Side-chain swaps in a nanobody against ribosome-binding factor A

The target is ribosome-binding factor A from Psittacicella: MQKNFKRSDRVASEIQKQLSIILQREINANEYGLISVNKIEISPDLMYVKAFVSFLDLGNSNLLSTEEKLKHLSKQTPYIRSLLSKSVKLRVVPEIRFIHDDSADKLDHMNRLIKSINKTA

The starting nanobody, numbered sequentially along its chain, is: EVQLVESGGGLVQPGGSLRLSCAASGFYDEGFSMSWVRQAPGKGLEWVATISGDGDITDYVDSVKGRFTISRDNAKKSLYLQMNSLRAEDTAVYYCAKGALPTRSGESRGQGTLVTVSS

Folding the sequences together gives this model.
């Protein structure tokens, strides 16, 4: 029980570290903003990874919507996975799916709603 | 800061070949991926090909697989695109760019070289 969680945690931590380095190196921040890998979910067999990402807009990166940024990133997943395979010491590199982490967007939307309610009161 | 200059474009017949070059000056990081993107008349930017810093990993848009070959020579700070079996739909301005994702930023790509495929 304890040994399985330890191994899974180490693999997830290594993937998050290496994937973060790759994405920061390979993605133009002026157009995509600063990309953050917020969370890694890995399957018990270590074959599938969900990578939760967010894009911090730098003001001049507003020409692409978040949907477009995620679409471009997802199309390049095979290439990114190939880079990851050279960086990690795994016999089989997991399949990767990028998922937008909209926690900050949801909080900002709720703040705007709260402000609009206060104005009408 | 890196400056990128594309060259090698021109007018060719369908089925012909061209070799595009991209010369880098200033800061050149051998660890970063480099890409070719293109813009056809009246259309947006399309990603064409990407090559890893050490040259070992490449990827291509489906429409050019088997016809185009990306390569780099880090000693010469140069990126290349060998284009064979050219088709009319390959007509575009071609840009080299730093990174793995499509970019419209002039800071991360060159000025472009025009390729026209016409009979």
């Amino acid at each position: 029980m304890q040994k399985n969680f330890k191994r899974s945690d180490r693999v997830a931590s290594e993937i998050q570290k290496q994937l973060s380095i790759i994405l920061q190196r390979e993605i133009n921040a002026n157009e995509y903003g600063l990309i953050s890998v917020n969370k890694i979910e890995i399957s018990p067999d270590l074959m599938y990874v969900k990578a939760f990402v967010s894009f911090l807009d730098l003001g001049n990166s507003n020409l692409l919507s978040t949907e477009e940024k995620l679409k471009h990133l997802s199309k390049q997943t095979p290439y990114i996975r190939s880079l990851l395979s050279k960086s990690v010491k795994l016999r089989v590199v997991p399949e990767i799916r990028f998922i937008h982490d909209d926690s900050a967007d949801k909080l900002d939307h709720m703040n705007r709603l709260i402000k609009s309610i206060n104005k009408t009161a | 800061e890196v400056q990128l200059v594309e060259s090698g474009g021109g007018l060719v017949q369908p089925g012909g070949s061209l070799r595009l070059s991209c010369a880098a000056s200033g800061f050149y990081d051998e660890g970063f991926s480099m890409s070719w993107v293109r813009q056809a008349p009246g259309k947006g930017l399309e990603w064409v090909a990407t090559i890893s810093g050490d040259g070992d990993i490449t990827d291509y848009v489906d429409s050019v697989k088997g016809r185009f070959t990306i390569s780099r020579d880090n000693a010469k700070k140069s990126l290349y695109l060998q284009m064979n079996s050219l088709r009319a739909e390959d007509t575009a301005v071609y840009y080299c760019a730093k990174g793995a994702l499509p970019t419209r930023s002039g800071e991360s790509r060159g000025q472009g070289t025009l390729v026209t495929v016409s009979s």

All structures and binding outcomes here are computed predictions, not measurements.

The first variant changes nanobody glycine 31 to aspartate and threonine 103 to proline. It ranks about level with the starting design, which remains the incumbent, or best so far. Asp31 rests against target Arg25, while Pro103 trades a hydrogen bond to target Glu31 for packing. Binder Ser105 and Ser108 bond to that glutamate instead, perhaps compensating.

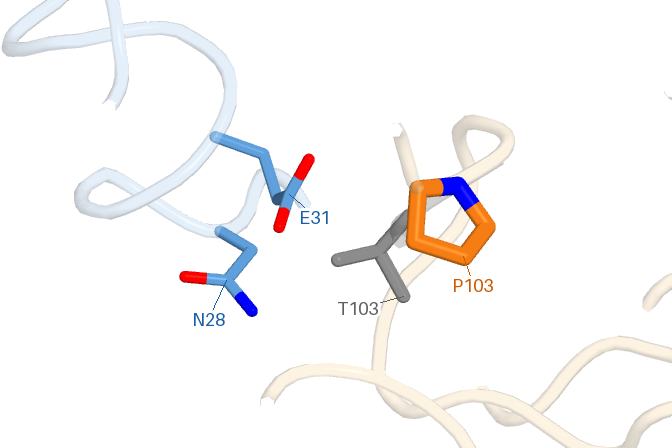
Threonine 103 to proline near target Asn28 and Glu31, with the old side chain gray, the new orange and target residues blue. Here and below, any dashes link polar atoms that lie close in one sampled model; a bond that most other predictions lack is treated as absent in the text.

Changing serine 52 to glutamate and aspartate 59 to leucine is expected to reduce affinity. Glu52 adds a salt bridge to target Lys86 and Leu59 reaches target Pro78, while binder Glu107 loses its bond to target Asn30. These mostly added contacts do not explain the decline.

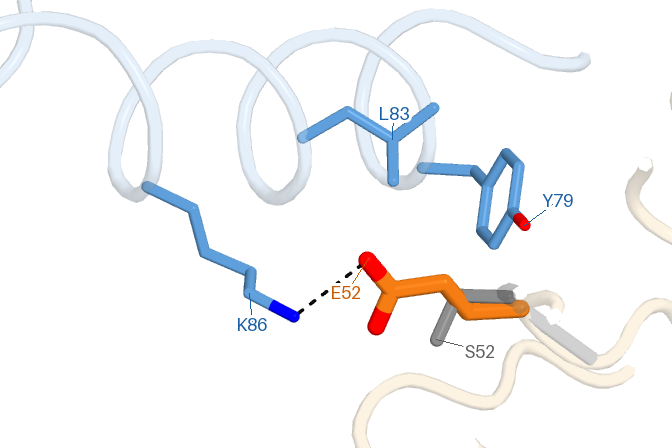
Serine 52 to glutamate beside target Tyr79, Leu83 and Lys86.

A variant combining serine 33 to isoleucine, proline 102 to methionine and threonine 103 to lysine ranks far lower. No reliable binding pose emerges. Ser33 had hydrogen-bonded to target Glu26 and Tyr79, and isoleucine lacks its hydroxyl, though the other swaps may also contribute.

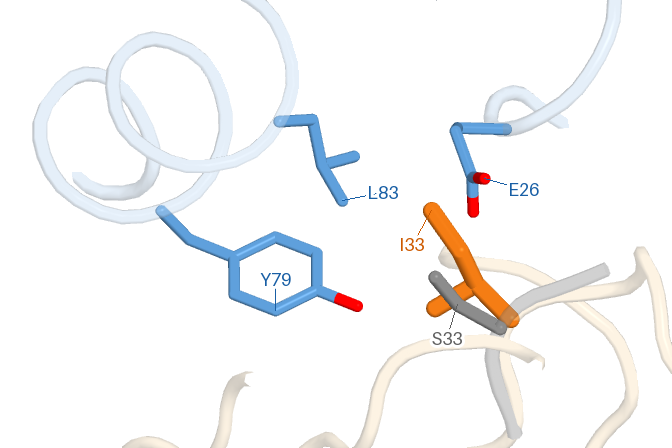
Serine 33 to isoleucine, overlaid on the incumbent's pose near target Glu26 and Tyr79.

With alanine 100 to leucine and serine 105 to threonine, the design ranks lower. Leu100 reaches target Ile80 but loses the backbone hydrogen bond to target Gln76. Thr105 lies against target Glu31, which loses its bond to binder Thr103. Extra packing may be poor payment for these polar links.

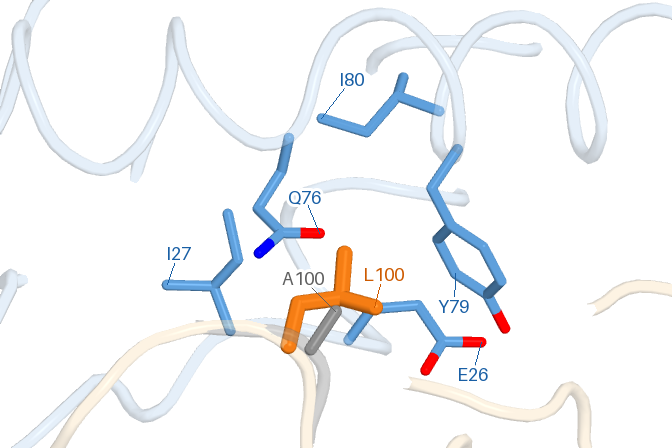
Alanine 100 to leucine among target Glu26, Gln76, Tyr79 and Ile80.

Swapping binder phenylalanine 32 to tyrosine, serine 33 to aspartate and threonine 50 to alanine is expected to reduce affinity sharply. The pose becomes uncertain. Asp33 would put a negative charge beside target Glu26, and Ala50 would offer target Tyr79 less surface; either could hurt.

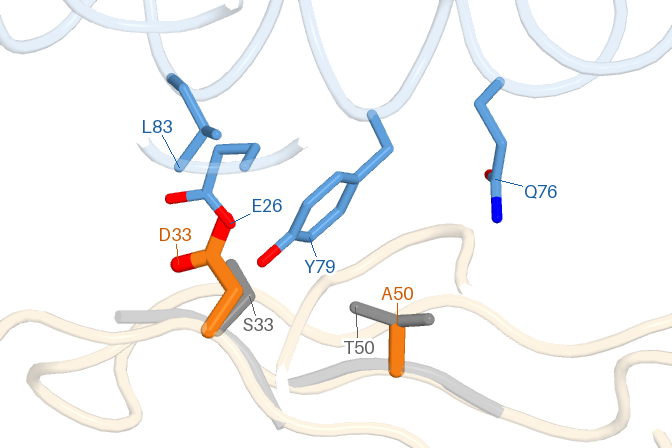
Serine 33 to aspartate and threonine 50 to alanine, overlaid on the incumbent's pose near target Glu26 and Tyr79.

The pairing of serine 33 to glutamate with alanine 100 to histidine ranks far lower. The nanobody cannot be placed reliably. Both original residues are small and contact target Glu26 and Tyr79, suggesting little room for larger ones.

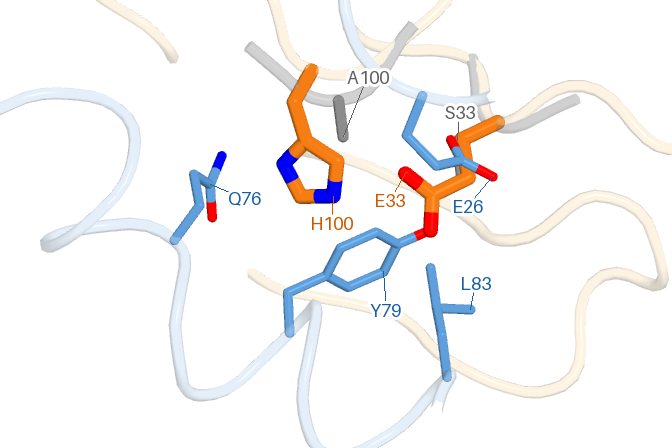
Serine 33 to glutamate and alanine 100 to histidine, overlaid on the incumbent's pose near target Glu26, Gln76 and Tyr79.

Changing phenylalanine 32 to methionine, isoleucine 57 to valine and threonine 103 to proline is expected to enhance affinity, and this variant becomes the incumbent. Met32 only grazes target Arg25, where phenylalanine packed. Val57 keeps target Tyr79, Leu83 and Lys86 but releases Ser82. Pro103 again lies against target Glu31 as binder Ser105 and Ser108 bond to it. Proline may steady this loop, CDR3, but the first variant had it without a gain, so no single swap earns the credit.

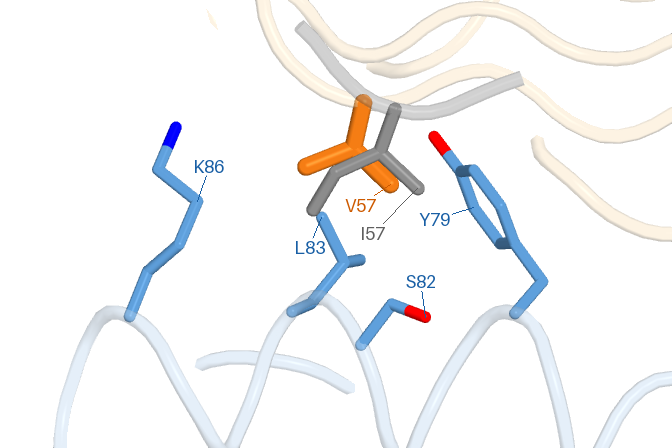
Isoleucine 57 to valine beside target Tyr79, Ser82, Leu83 and Lys86.

A variant with aspartate 59 to tryptophan and glutamate 107 to arginine ranks higher, and both swaps pass into the incumbent. Asp59 touched target Tyr79, whereas Trp59 covers Pro78 as well. A broad aromatic face plausibly suits these rings better than a carboxylate. Position 107 makes no steady contact before or after, although its charge reversal could still matter.

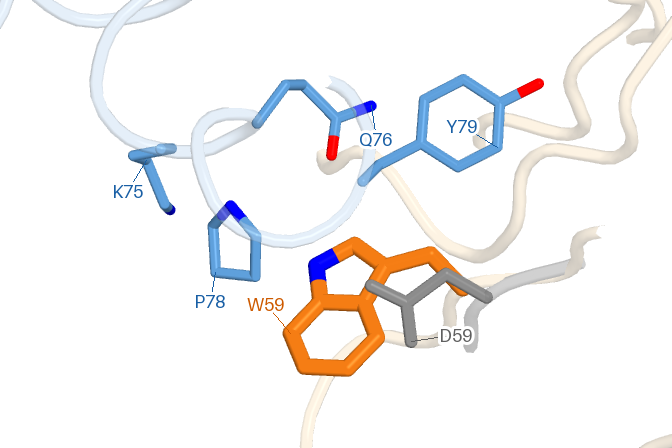
Aspartate 59 to tryptophan beside target Pro78 and Tyr79.

Together, isoleucine 51 to methionine, aspartate 54 to tyrosine and serine 108 to histidine are expected to reduce affinity. Position 51 remains peripheral, but Tyr54 forfeits the salt bridge to target Lys86, and His108 the hydrogen bond to target Glu31. Binder Gly31 and Ser33 also lose bonds, so a thinner polar network is the likely cause.

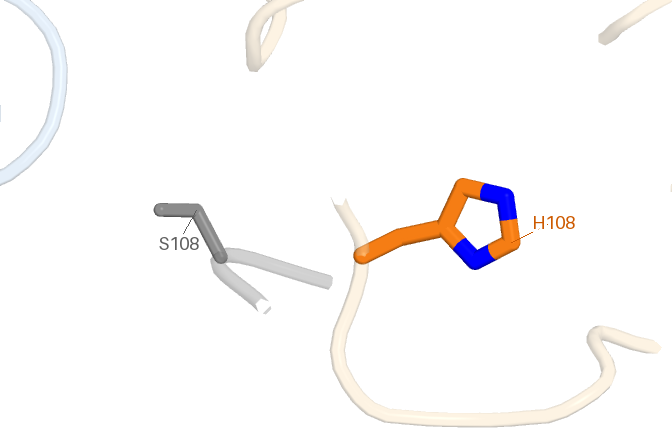
Serine 108 to histidine, with the incumbent overlaid on the new pose and no target residue close enough to draw.

Swapping glycine 31 to tyrosine, alanine 100 to asparagine and arginine 104 to leucine ranks the design far lower. It has no dependable pose. Asn100 may crowd alanine's site by target Gln76, and leucine's side chain cannot replace arginine's hydrogen bond to the backbone of target Leu63.

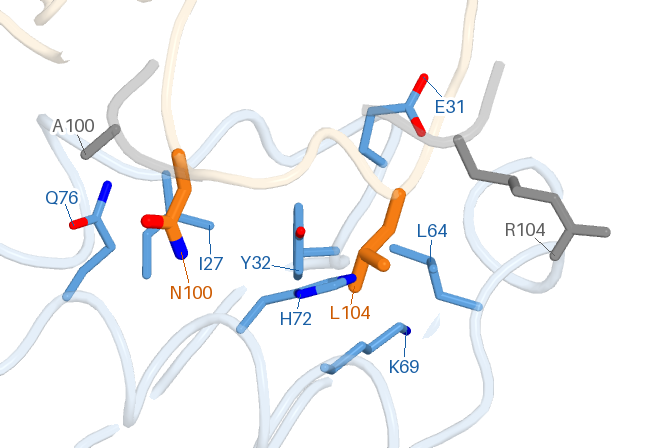
Alanine 100 to asparagine and arginine 104 to leucine, overlaid on the incumbent's pose near target Glu31, Leu64 and Gln76.

With glycine 31 to aspartate, tryptophan 59 to aspartate and leucine 101 to phenylalanine, expected affinity falls steeply. Asp31 keeps the backbone bond to target Arg25, but Asp59 leaves target Pro78 and only brushes Tyr79. Phe101 retains leucine's target partners, Ile27, Tyr32, Leu73 and Gln76, and adds Glu26, His72 and Ile80, which may reflect crowding more than a better fit.

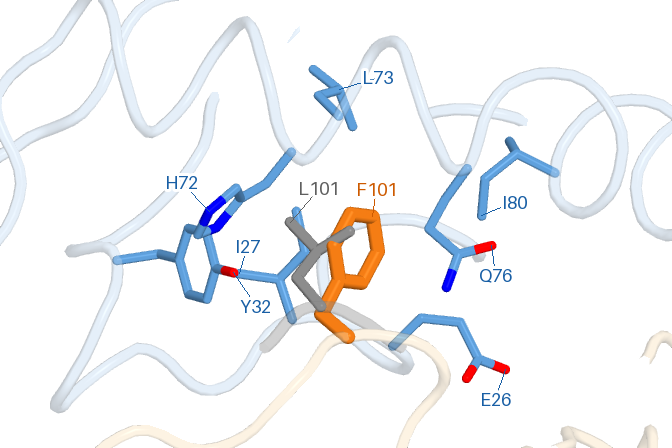
Leucine 101 to phenylalanine among target Ile27, Tyr32, Leu73 and Gln76.

The combination of serine 52 to leucine and arginine 104 to methionine ranks far lower. Its placement is uncertain. Leucine adds bulk beside target Tyr79. Methionine might mimic arginine's packing against target Leu63 and Leu64, but its side chain cannot donate a hydrogen bond.

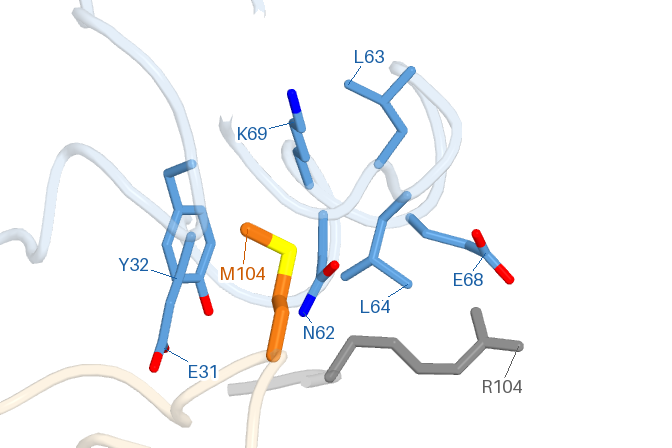
Arginine 104 to methionine near target Glu31, Leu63 and Leu64.

Changing isoleucine 51 to leucine and serine 105 to glycine is expected to reduce affinity greatly. Position 51 still hardly meets the target, while Gly105 loses the backbone bond to target Glu31. Binder residues 31 to 33 also shed contacts with target Arg25 and Glu26. Glycine could form the same backbone bond, so the loss suggests a loosened or shifted loop.

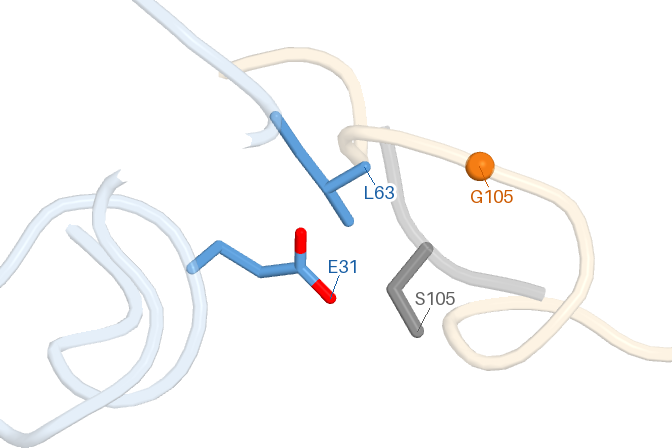
Serine 105 to glycine near target Glu31 and Leu63.

A variant carrying glycine 99 to arginine and proline 102 to tyrosine ranks far lower. Where glycine scarcely touched, Arg99 engages target residues 25 to 28. However, Tyr102 loses the backbone bond to target Tyr32, and binder Ser33 its backbone bond to target Glu26. The added bulk seems to rearrange an already close fit.

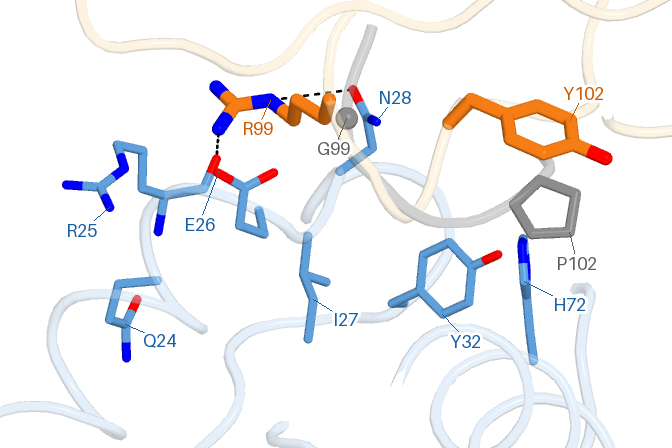
Glycine 99 to arginine and proline 102 to tyrosine near target Arg25, Glu26, Tyr32 and His72.

Taken as a pair, tryptophan 59 to aspartate and leucine 101 to phenylalanine are expected to reduce affinity sharply. The earlier drop with these swaps therefore did not require binder Asp31. Again Asp59 gives up target Pro78, and Phe101 spreads onto target Glu26 and His72. Their separate costs remain unresolved.

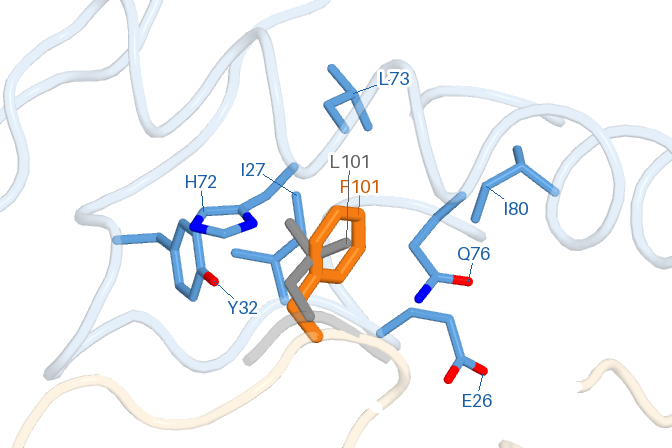
Leucine 101 to phenylalanine among target Glu26, Ile27, Tyr32 and His72.

With aspartate 54 to tyrosine and serine 108 to arginine, the design ranks lower. Neither new side chain holds a steady contact, so their positions' links to target Lys86 and Glu31 vanish. Arginine might seem a natural partner for glutamate, but opposite charges need suitable geometry to form a salt bridge.

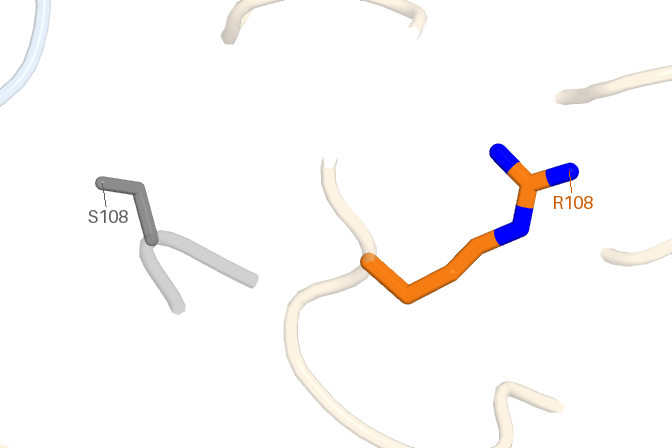
Serine 108 to arginine, with the incumbent overlaid on the new pose and no target residue close enough to draw.

Swapping lysine 98 to alanine, proline 102 to phenylalanine and serine 105 to arginine is expected to reduce affinity greatly. No trustworthy pose results. The original residues contacted target Asn28, Glu31, Tyr32 and His72, and replacing a rigid proline while adding bulk may distort the loop that presents them.

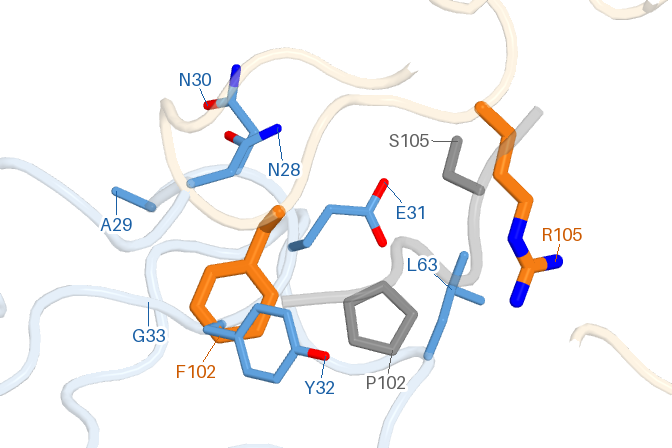
Proline 102 to phenylalanine and serine 105 to arginine, overlaid on the incumbent's pose near target Glu31 and Tyr32.

A variant with alanine 100 to lysine, proline 102 to leucine and proline 103 to alanine ranks far lower. Its binding geometry is unresolved. Lysine may not fit alanine's place by target Glu26, Gln76 and Tyr79, and removing both prolines probably loosens the stretch facing target Glu31 and Tyr32.

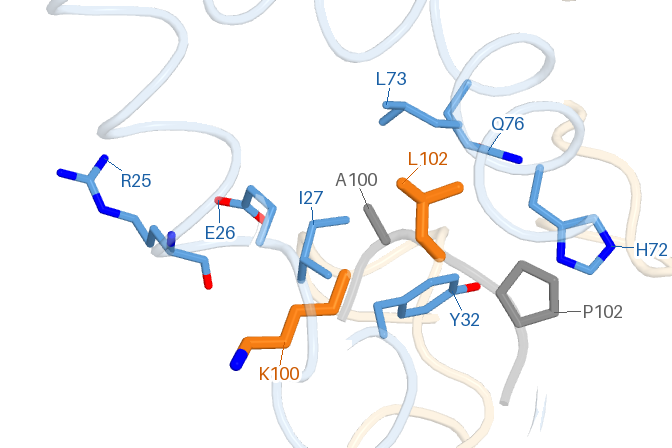
Alanine 100 to lysine and proline 102 to leucine near target Glu26, Tyr32, His72 and Gln76.

The best design overall carries Met32, Val57, Trp59, Pro103 and Arg107. It ranks far higher than the start, and its interface is confidently predicted.

Its sequence is: EVQLVESGGGLVQPGGSLRLSCAASGFYDEGMSMSWVRQAPGKGLEWVATISGDGDVTWYVDSVKGRFTISRDNAKKSLYLQMNSLRAEDTAVYYCAKGALPPRSGRSRGQGTLVTVSS

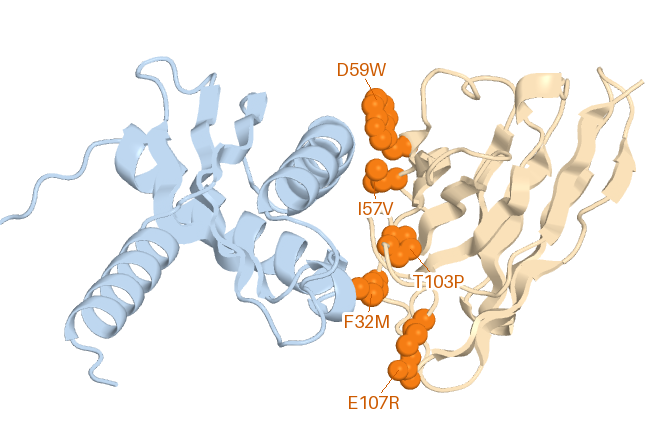
The final complex, with the target pale blue, the binder pale orange and side chains that differ from the start as orange spheres.

For this target, the predictions favor a binder that surrounds target Tyr79 with small residues (Ser33, Thr50, Ser52 and Ala100) and hydrophobic Val57 and Trp59, the latter also covering target Pro78. Aspartates at binder positions 54 and 56 complement target Lys86. In CDR3, they favor Leu101 against target Ile27, Tyr32 and Leu73, followed by two prolines, Arg104 reaching the backbone of target Leu63, and Ser105 and Ser108 bonding to target Glu31.

Because the swaps came in groups, the cautions are inferences: avoid bulk or charge at binder positions 33 and 100, a larger side chain at 101, replacement of Pro102, and loss of the polar links to target Glu31 and Lys86. Added packing is generally disfavored when it costs established hydrogen bonds.